# Reshaping a nanobody's loops against a plasmid stabilization protein

The starting design was a 122-residue nanobody (VHH) with no well-defined place on its target, a plasmid stabilization protein from unclassified Elusimicrobiota. The structures and binding outcomes described here all came from computation, and none was measured.

The target, possibly one domain of the full protein: MPSRGLFFSPRSRRDLKALSRRDQEAILSDIESLASGAGLPAPPKVRKLKNVPNLHRLRTGDYRTIFRLTPGGIFILRVVPRKEFERALSRLWT

The starting nanobody: QVQLQESGGGLVQAGGSLRLSCAASGSIFSVADMGWYRQAPGKEREFVATISNVGITEYADSVKGRFTISRDNAKNTVYLQMNSLKPEDTAVYYCAVDLVPLDPRSRDYEYWGQGTQVTVSS

This is the structural model for those sequences.
Amino acid sequence: MPSRGLFFSPRSRRDLKALSRRDQEAILSDIESLASGAGLPAPPKVRKLKNVPNLHRLRTGDYRTIFRLTPGGIFILRVVPRKEFERALSRLWT
Amino acid sequence: QVQLQESGGGLVQAGGSLRLSCAASGSIFSVADMGWYRQAPGKEREFVATISNVGITEYADSVKGRFTISRDNAKNTVYLQMNSLKPEDTAVYYCAVDLVPLDPRSRDYEYWGQGTQVTVSS
């Protein structure tokens, strides 16, 4: 099956590096599945965000991965705890 | 939990070849940097080779032209092809992984295998 390119922003790398090894492994496993799958998982695992083009959120336990889906691949923007999600999302525009 | 297991070591005569393998548990190698290090008795562990998540390789001067690092992300495995082996290549060889490299040059490896012995007789 074809896979999509997978790219991490510098900020998302720092987000991940600050987490425990266990959480990094769980989140990276879910992210790798996005890149290898034929389509995105259904809600509540992955949800397209309203009012922003090609922006999605992946749920891994208490964490949310914000990513952009483009013809060029999957671009990981942030990995944050769910309680930080709305603040992280709002700051993507500033 | 990521665990690394090396294999392929052994006893070989000088001029011979060996191929080391390192299998990782889990499916998270596509973003990781991977490498090989070695430690001879009484010496510090030394760098041998690295391969980045995008396939960029680097080698220690002492092994350039003789050793080739490669990776198979579908199998979560990194390899070290060792040709034209010399007695000074005798060491325990360790596989290492940096799951989320901040800088391609950091070589801040968090995961290490238990090692495989390579012995090159003259």
């Amino acid at each position: 099956m074809p896979s999509r390119g997978l790219f991490f922003s510098p900020r998302s790398r720092r987000d991940l590096k600050a987490l425990s090894r266990r959480d990094q492994e769980a989140i990276l496993s879910d992210i790798e599945s996005l890149a290898s799958g034929a389509g995105l998982p259904a809600p509540p695992k992955v949800r397209k965000l309203k009012n922003v083009p090609n922006l999605h959120r992946l749920r891994t336990g208490d964490y949310r991965t914000i990513f952009r889906l483009t013809p060029g691949g999957i671009f990981i923007l942030r990995v944050v705890p769910r309680k930080e999600f709305e603040r992280a999302l709002s700051r993507l525009w500033t | 939990q990521v665990q690394l297991q090396e294999s392929g070591g052994g006893l070989v005569q000088a001029g011979g070849s060996l191929r080391l393998s390192c299998a990782a548990s889990g499916s998270i190698f596509s973003v990781a940097d991977m490498g090989w290090y070695r430690q001879a008795p009484g010496k510090e562990r030394e760098f041998v080779a690295t391969i980045s998540n995008v396939g960029i390789t680097e080698y220690a001067d002492s092994v350039k032209g003789r050793f080739t690092i490669s990776r198979d992300n579908a199998k979560n495995t990194v390899y070290l092809q060792m040709n034209s082996l010399k007695p000074e290549d005798t060491a325990v060889y360790y596989c290492a992984v940096d799951l989320v490299p901040l800088d391609p040059r950091s070589r801040d490896y968090e995961y290490w295998g238990q090692g495989t012995q390579v012995t090159v007789s003259s």

Numbering runs sequentially along each chain, without an antibody numbering scheme. Residues are the nanobody's unless attributed to the target. A script chose the substitutions, and each mutant was compared with the template, meaning the best design up to that point.

## The CDR1 and CDR3 loops

S30T/L102A/Y111I, with one substitution in CDR1 and two in CDR3, was predicted to be harmful. Neither the mutant nor the starting design could be placed reliably on the target, so no contacts could explain the difference. The template stayed as it was.

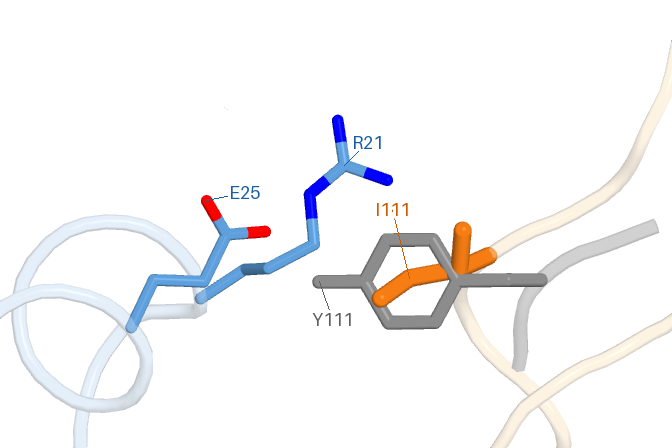
Y111I near target R21 and E25, with the old side chain in gray, the new one in orange and target residues in blue. Throughout, dashed lines are the polar contacts of just the one model drawn; only those that persist from model to model count as bonds in the text.

V100I, in CDR3, was predicted to improve binding. A defined pose appeared, with I100 resting against R13, L16, K17 and Q24 in a helical region of the target. Isoleucine keeps valine's branch near the backbone and adds one carbon, which may have filled the space beside the target's leucine and the nonpolar stems of its polar neighbors. This mutant became the template.

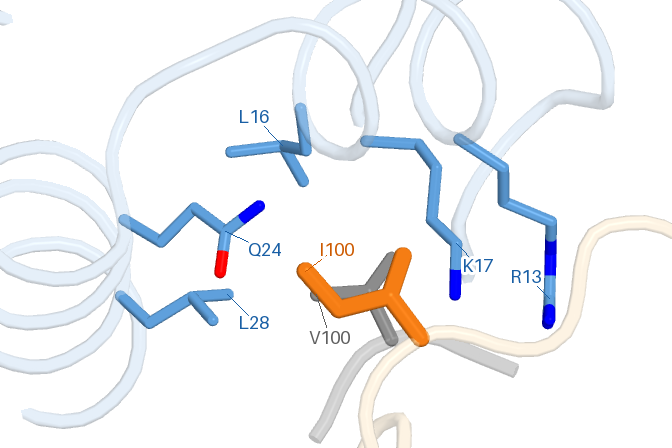
V100I with target R13, L16, K17, Q24 and L28.

Predicted affinity was higher again with S27R/R105G, and both substitutions were kept. In CDR1, S27 had only grazed target R21, while the longer R27 also brushed target S29 and E32. Position 105 in CDR3 made no lasting contact as either residue. A positive charge near the target's glutamate was a plausible benefit, but the two changes were not tested separately.

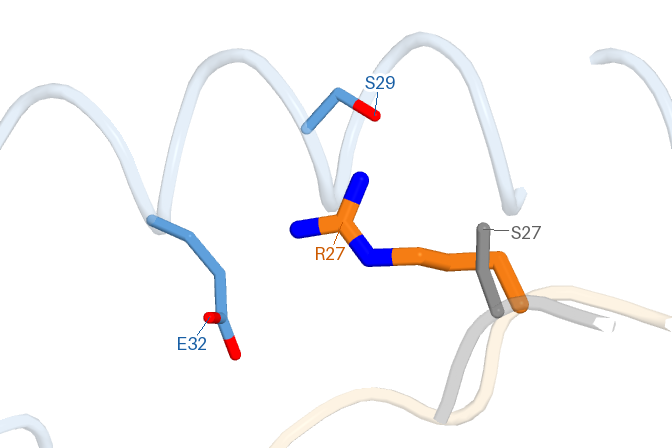
S27R with target S29 and E32.

## Positions facing the target's helices

F29L/L99D/P104L was expected to hurt badly. In the template, F29 of CDR1 lay across target E25, L28, S29 and E32, while in CDR3 L99 skimmed target R21 and P104 leaned on target R13. The mutant had no dependable pose and was dropped. Losing a broad aromatic face, adding a charge or loosening a proline-stiffened loop could each have contributed.

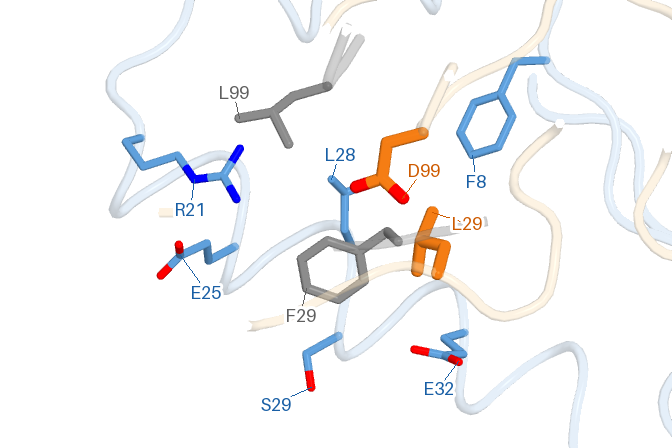
F29L and L99D with target F8, R21, E25, L28, S29 and E32.

I100L/E110R was predicted to be strongly deleterious. I100 had been nestled against target L16, K17 and Q24, and E110 in CDR3 had formed a salt bridge with that same lysine. The mutant could not be placed with confidence and was not kept. Arginine would be expected to repel the lysine, although leucine's different branching may also have mattered.

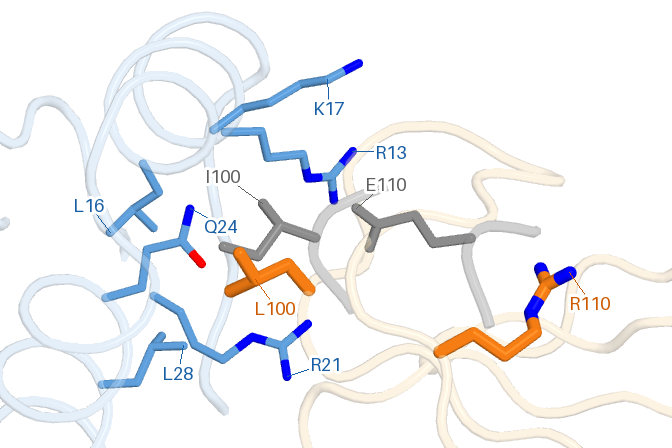
I100L and E110R with target R13, L16, K17, R21, Q24 and L28.

L99E alone was predicted to impair binding. The glutamate turned a faint contact with target R21 into a salt bridge, but CDR1's contacts changed too. F29 traded target S29 and E32 for target R21 and Q24, while S30 gained packing against target E32. The new ion pair may not have repaid that rearrangement or the cost of stripping water from two charges. L99 stayed.

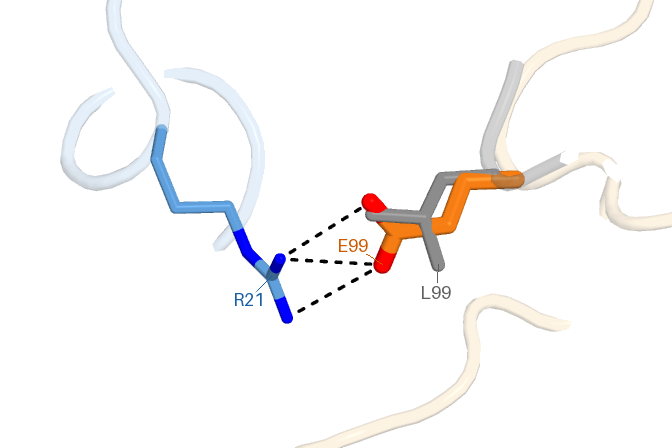
L99E with target R21.

## CDR1, CDR2 and the flanks of CDR3

S30A/V31M/S52A was predicted to be beneficial and became the template. V31 had touched target F8, on a strand, and target L28. The longer, flexible M31 kept both and reached target R13 and L16 as well. A30 lost one of serine's hydrogen bonds to target E32 but retained the one made through the backbone. Position 52 in CDR2 had no stable contact before or after. Methionine's wider coverage of a largely nonpolar patch was the likeliest explanation, though no mutant isolated it.

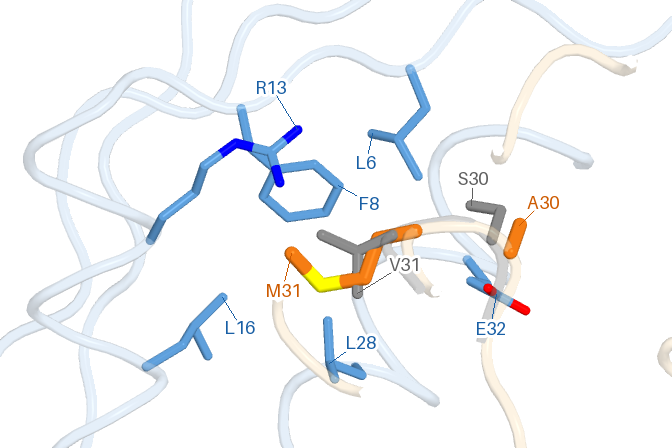
V31M and S30A with target L6, F8, R13, L16, L28 and E32.

With D98N in CDR3, predicted affinity was far lower. D98 had formed a salt bridge with target K17, whereas the similarly sized but neutral asparagine held no persistent contact. The pose moved: R27 lost the hydrogen bonds it had by then formed with target R21 and S29, and M31 left target R13. New packing of M31 on target L6 and E32, and of P101 on target F8, did not compensate. The negative charge seemed to help hold the whole nanobody in position, and D98 was retained.

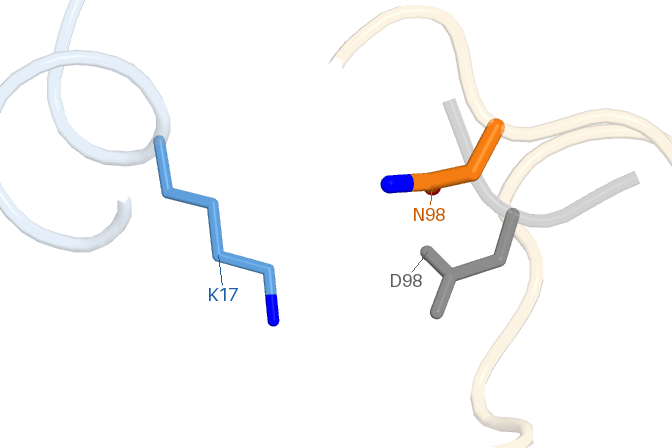
D98N with target K17.

F29L/E110D was also predicted to be very harmful. It shrank the side chain covering target E25, L28, S29 and E32, and shortened an acid paired with target K17. No reliable pose remained, and the template was unchanged. Both substitutions looked conservative, but leucine lacks a flat ring and aspartate has less reach than glutamate, so either could have been responsible.

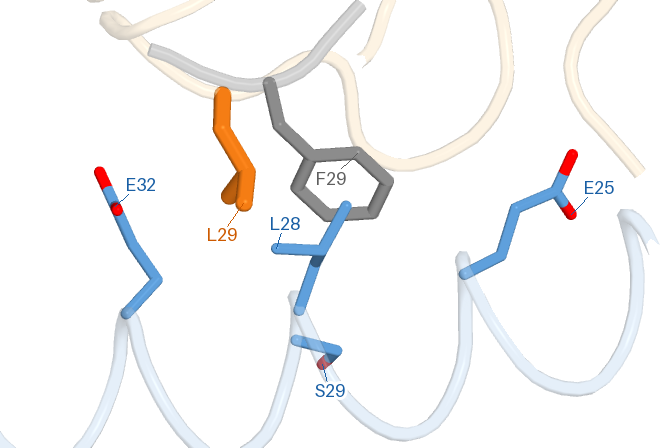
F29L with target E25, L28, S29 and E32.

## Position 100 and its CDR1 partners

I100M was expected to hurt. Methionine kept isoleucine's contacts with target L16, K17 and Q24 and added target L28, while V54 picked up target F7. However, the salt bridge between D98 and target K17 disappeared. The longer, unbranched side chain may have disturbed the fit around that lysine, outweighing the extra packing. Isoleucine remained.

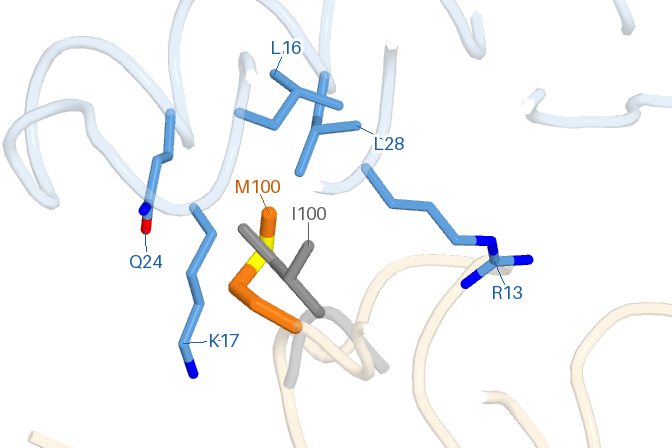
I100M with target R13, L16, K17, Q24 and L28.

R27S/I100V/Y109F was predicted to impair binding severely and was discarded. R27 had made a backbone hydrogen bond to target R21, a hydrogen bond to target S29 and a salt bridge with target E32, and serine sustained none of them. V100 still touched target L16, K17 and Q24 and added a backbone hydrogen bond to the lysine. Position 109 in CDR3 had no regular contact either way. The arginine's network was the most visible loss, but the earlier gain from V100I suggested that returning to valine also cost something.

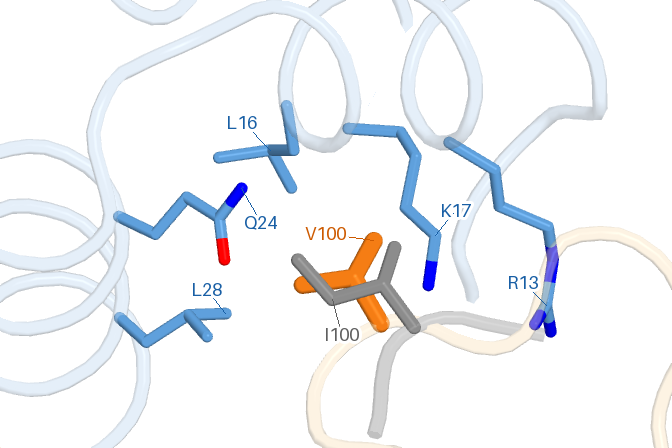
I100V with target R13, L16, K17, Q24 and L28.

Predicted affinity was much lower for F29R/I100N, so neither substitution was carried forward. F29 had covered target L28 and its neighbors, and I100 had covered target L16 and its neighbors. With a charged and a polar side chain in their place, the model found no convincing pose. Both replacements would probably be costly to bury against leucines.

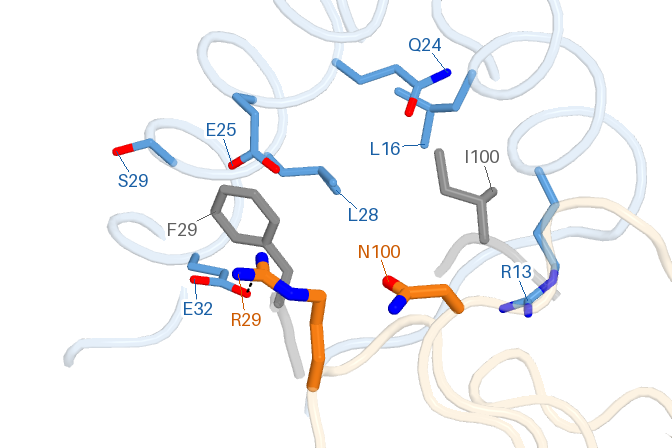
F29R and I100N with target R13, L16, Q24, E25, L28, S29 and E32.

F29V/I100V was likewise predicted to be highly deleterious. V29 kept only target L28, giving up target E25, S29 and E32. V100 held target L16 and K17 and hydrogen-bonded to the lysine through the backbone, but lost target Q24. Both positions were still hydrophobic, which suggested that size and shape mattered too. The template kept F29 and I100.

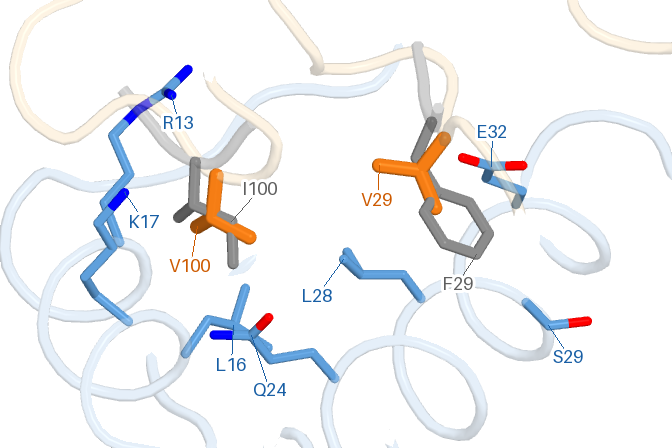
I100V and F29V with target R13, L16, K17, Q24, L28, S29 and E32.

## Along CDR3

P101I/E110L was expected to hurt considerably. P101 had made a backbone hydrogen bond to target R13, and E110 had paired with target K17. The mutant lacked a trustworthy pose and was set aside. Leucine cannot form a salt bridge, and replacing proline may have relaxed the loop shape behind the hydrogen bond, but the two effects could not be separated.

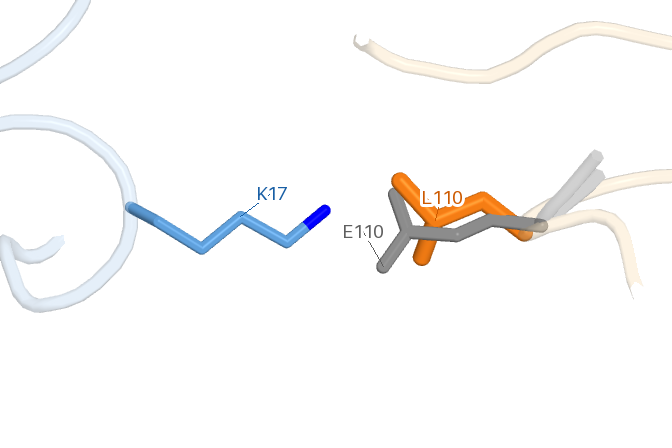
E110L with target K17, with the mutant overlaid on the template's pose.

Y109F/Y111I was predicted to be helpful, and it became the template. Neither position made a consistent contact with the target before or after, so the contacts did not explain the gain. Each substitution had appeared earlier in a mutant that fared worse, a reminder that a combination's outcome says little about any one member.

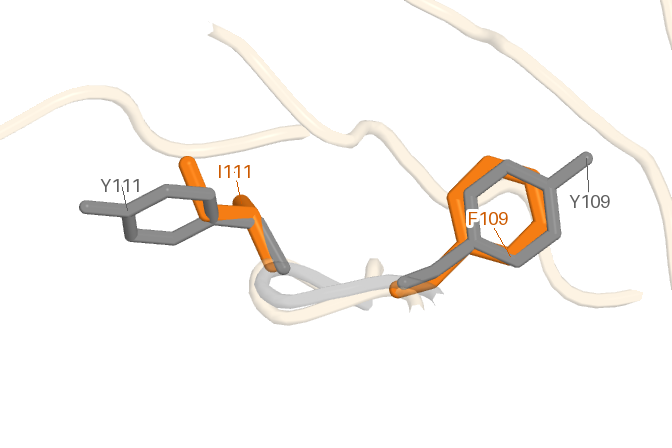
Y109F and Y111I, with no target residue near enough to be drawn.

P101S/L102F was predicted to be markedly harmful and was not adopted. P101 had supplied the backbone hydrogen bond to target R13, and L102 had lain against target R13, R14 and K17. The mutant had no clear pose. Serine may have made the loop too flexible, or phenylalanine may have been too bulky for that surface.

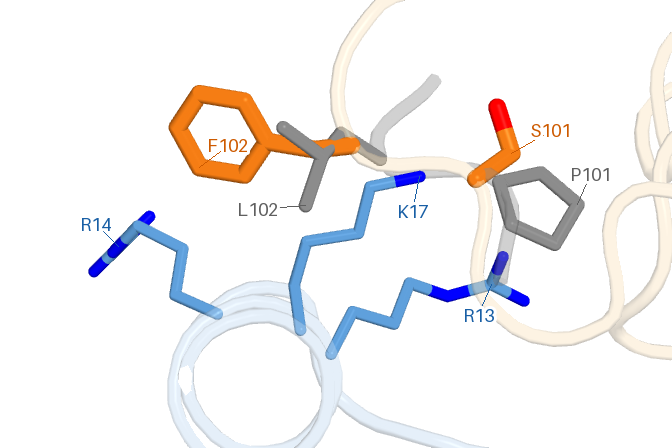
L102F and P101S with target R13, R14 and K17.

## The interface as a whole

The best design was the template that included Y109F/Y111I. Relative to the start it carried S27R/S30A/V31M/S52A/V100I/R105G/Y109F/Y111I, with a confidently modelled interface and much higher predicted affinity.

Its sequence: QVQLQESGGGLVQAGGSLRLSCAASGRIFAMADMGWYRQAPGKEREFVATIANVGITEYADSVKGRFTISRDNAKNTVYLQMNSLKPEDTAVYYCAVDLIPLDPGSRDFEIWGQGTQVTVSS

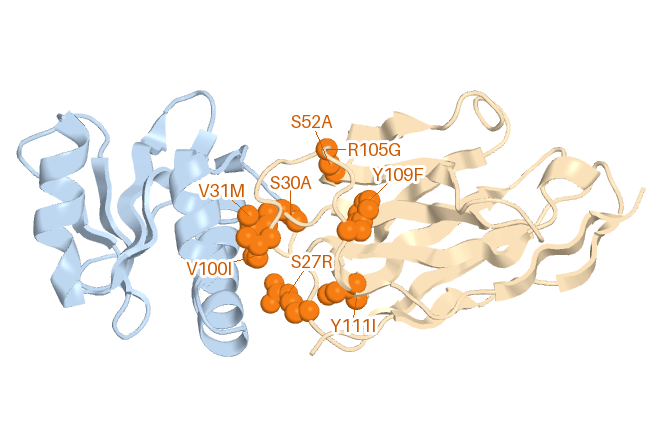
The whole final complex, with the target in pale blue, the nanobody in pale orange and side chains that differ from the start as orange spheres.

The predictions favored a binder that covered the target's L16, L28 and F8 with well-fitted nonpolar side chains. That meant a broad aromatic at 29, a long flexible side chain such as methionine at 31, and isoleucine at 100. Position 100 was particular, since both the smaller valine and the longer methionine fared worse in single-substitution comparisons.

Around that core, they favored complementary charges: acids at 98 and 110 for target K17, with the clearest evidence at 98, and arginine at 27 for target E32. A30 and P101 added backbone hydrogen bonds, and L102 and P104 packed against target R13.

The predictions argued against neutralizing D98 or putting an acid at 99. They also disfavored shrinking F29, making 29 and 100 polar, and replacing E110 or the CDR3 prolines, although those changes were only tested in combinations. Extra contacts were not enough on their own, as mutants that gained some while disturbing the existing fit were predicted to bind less well.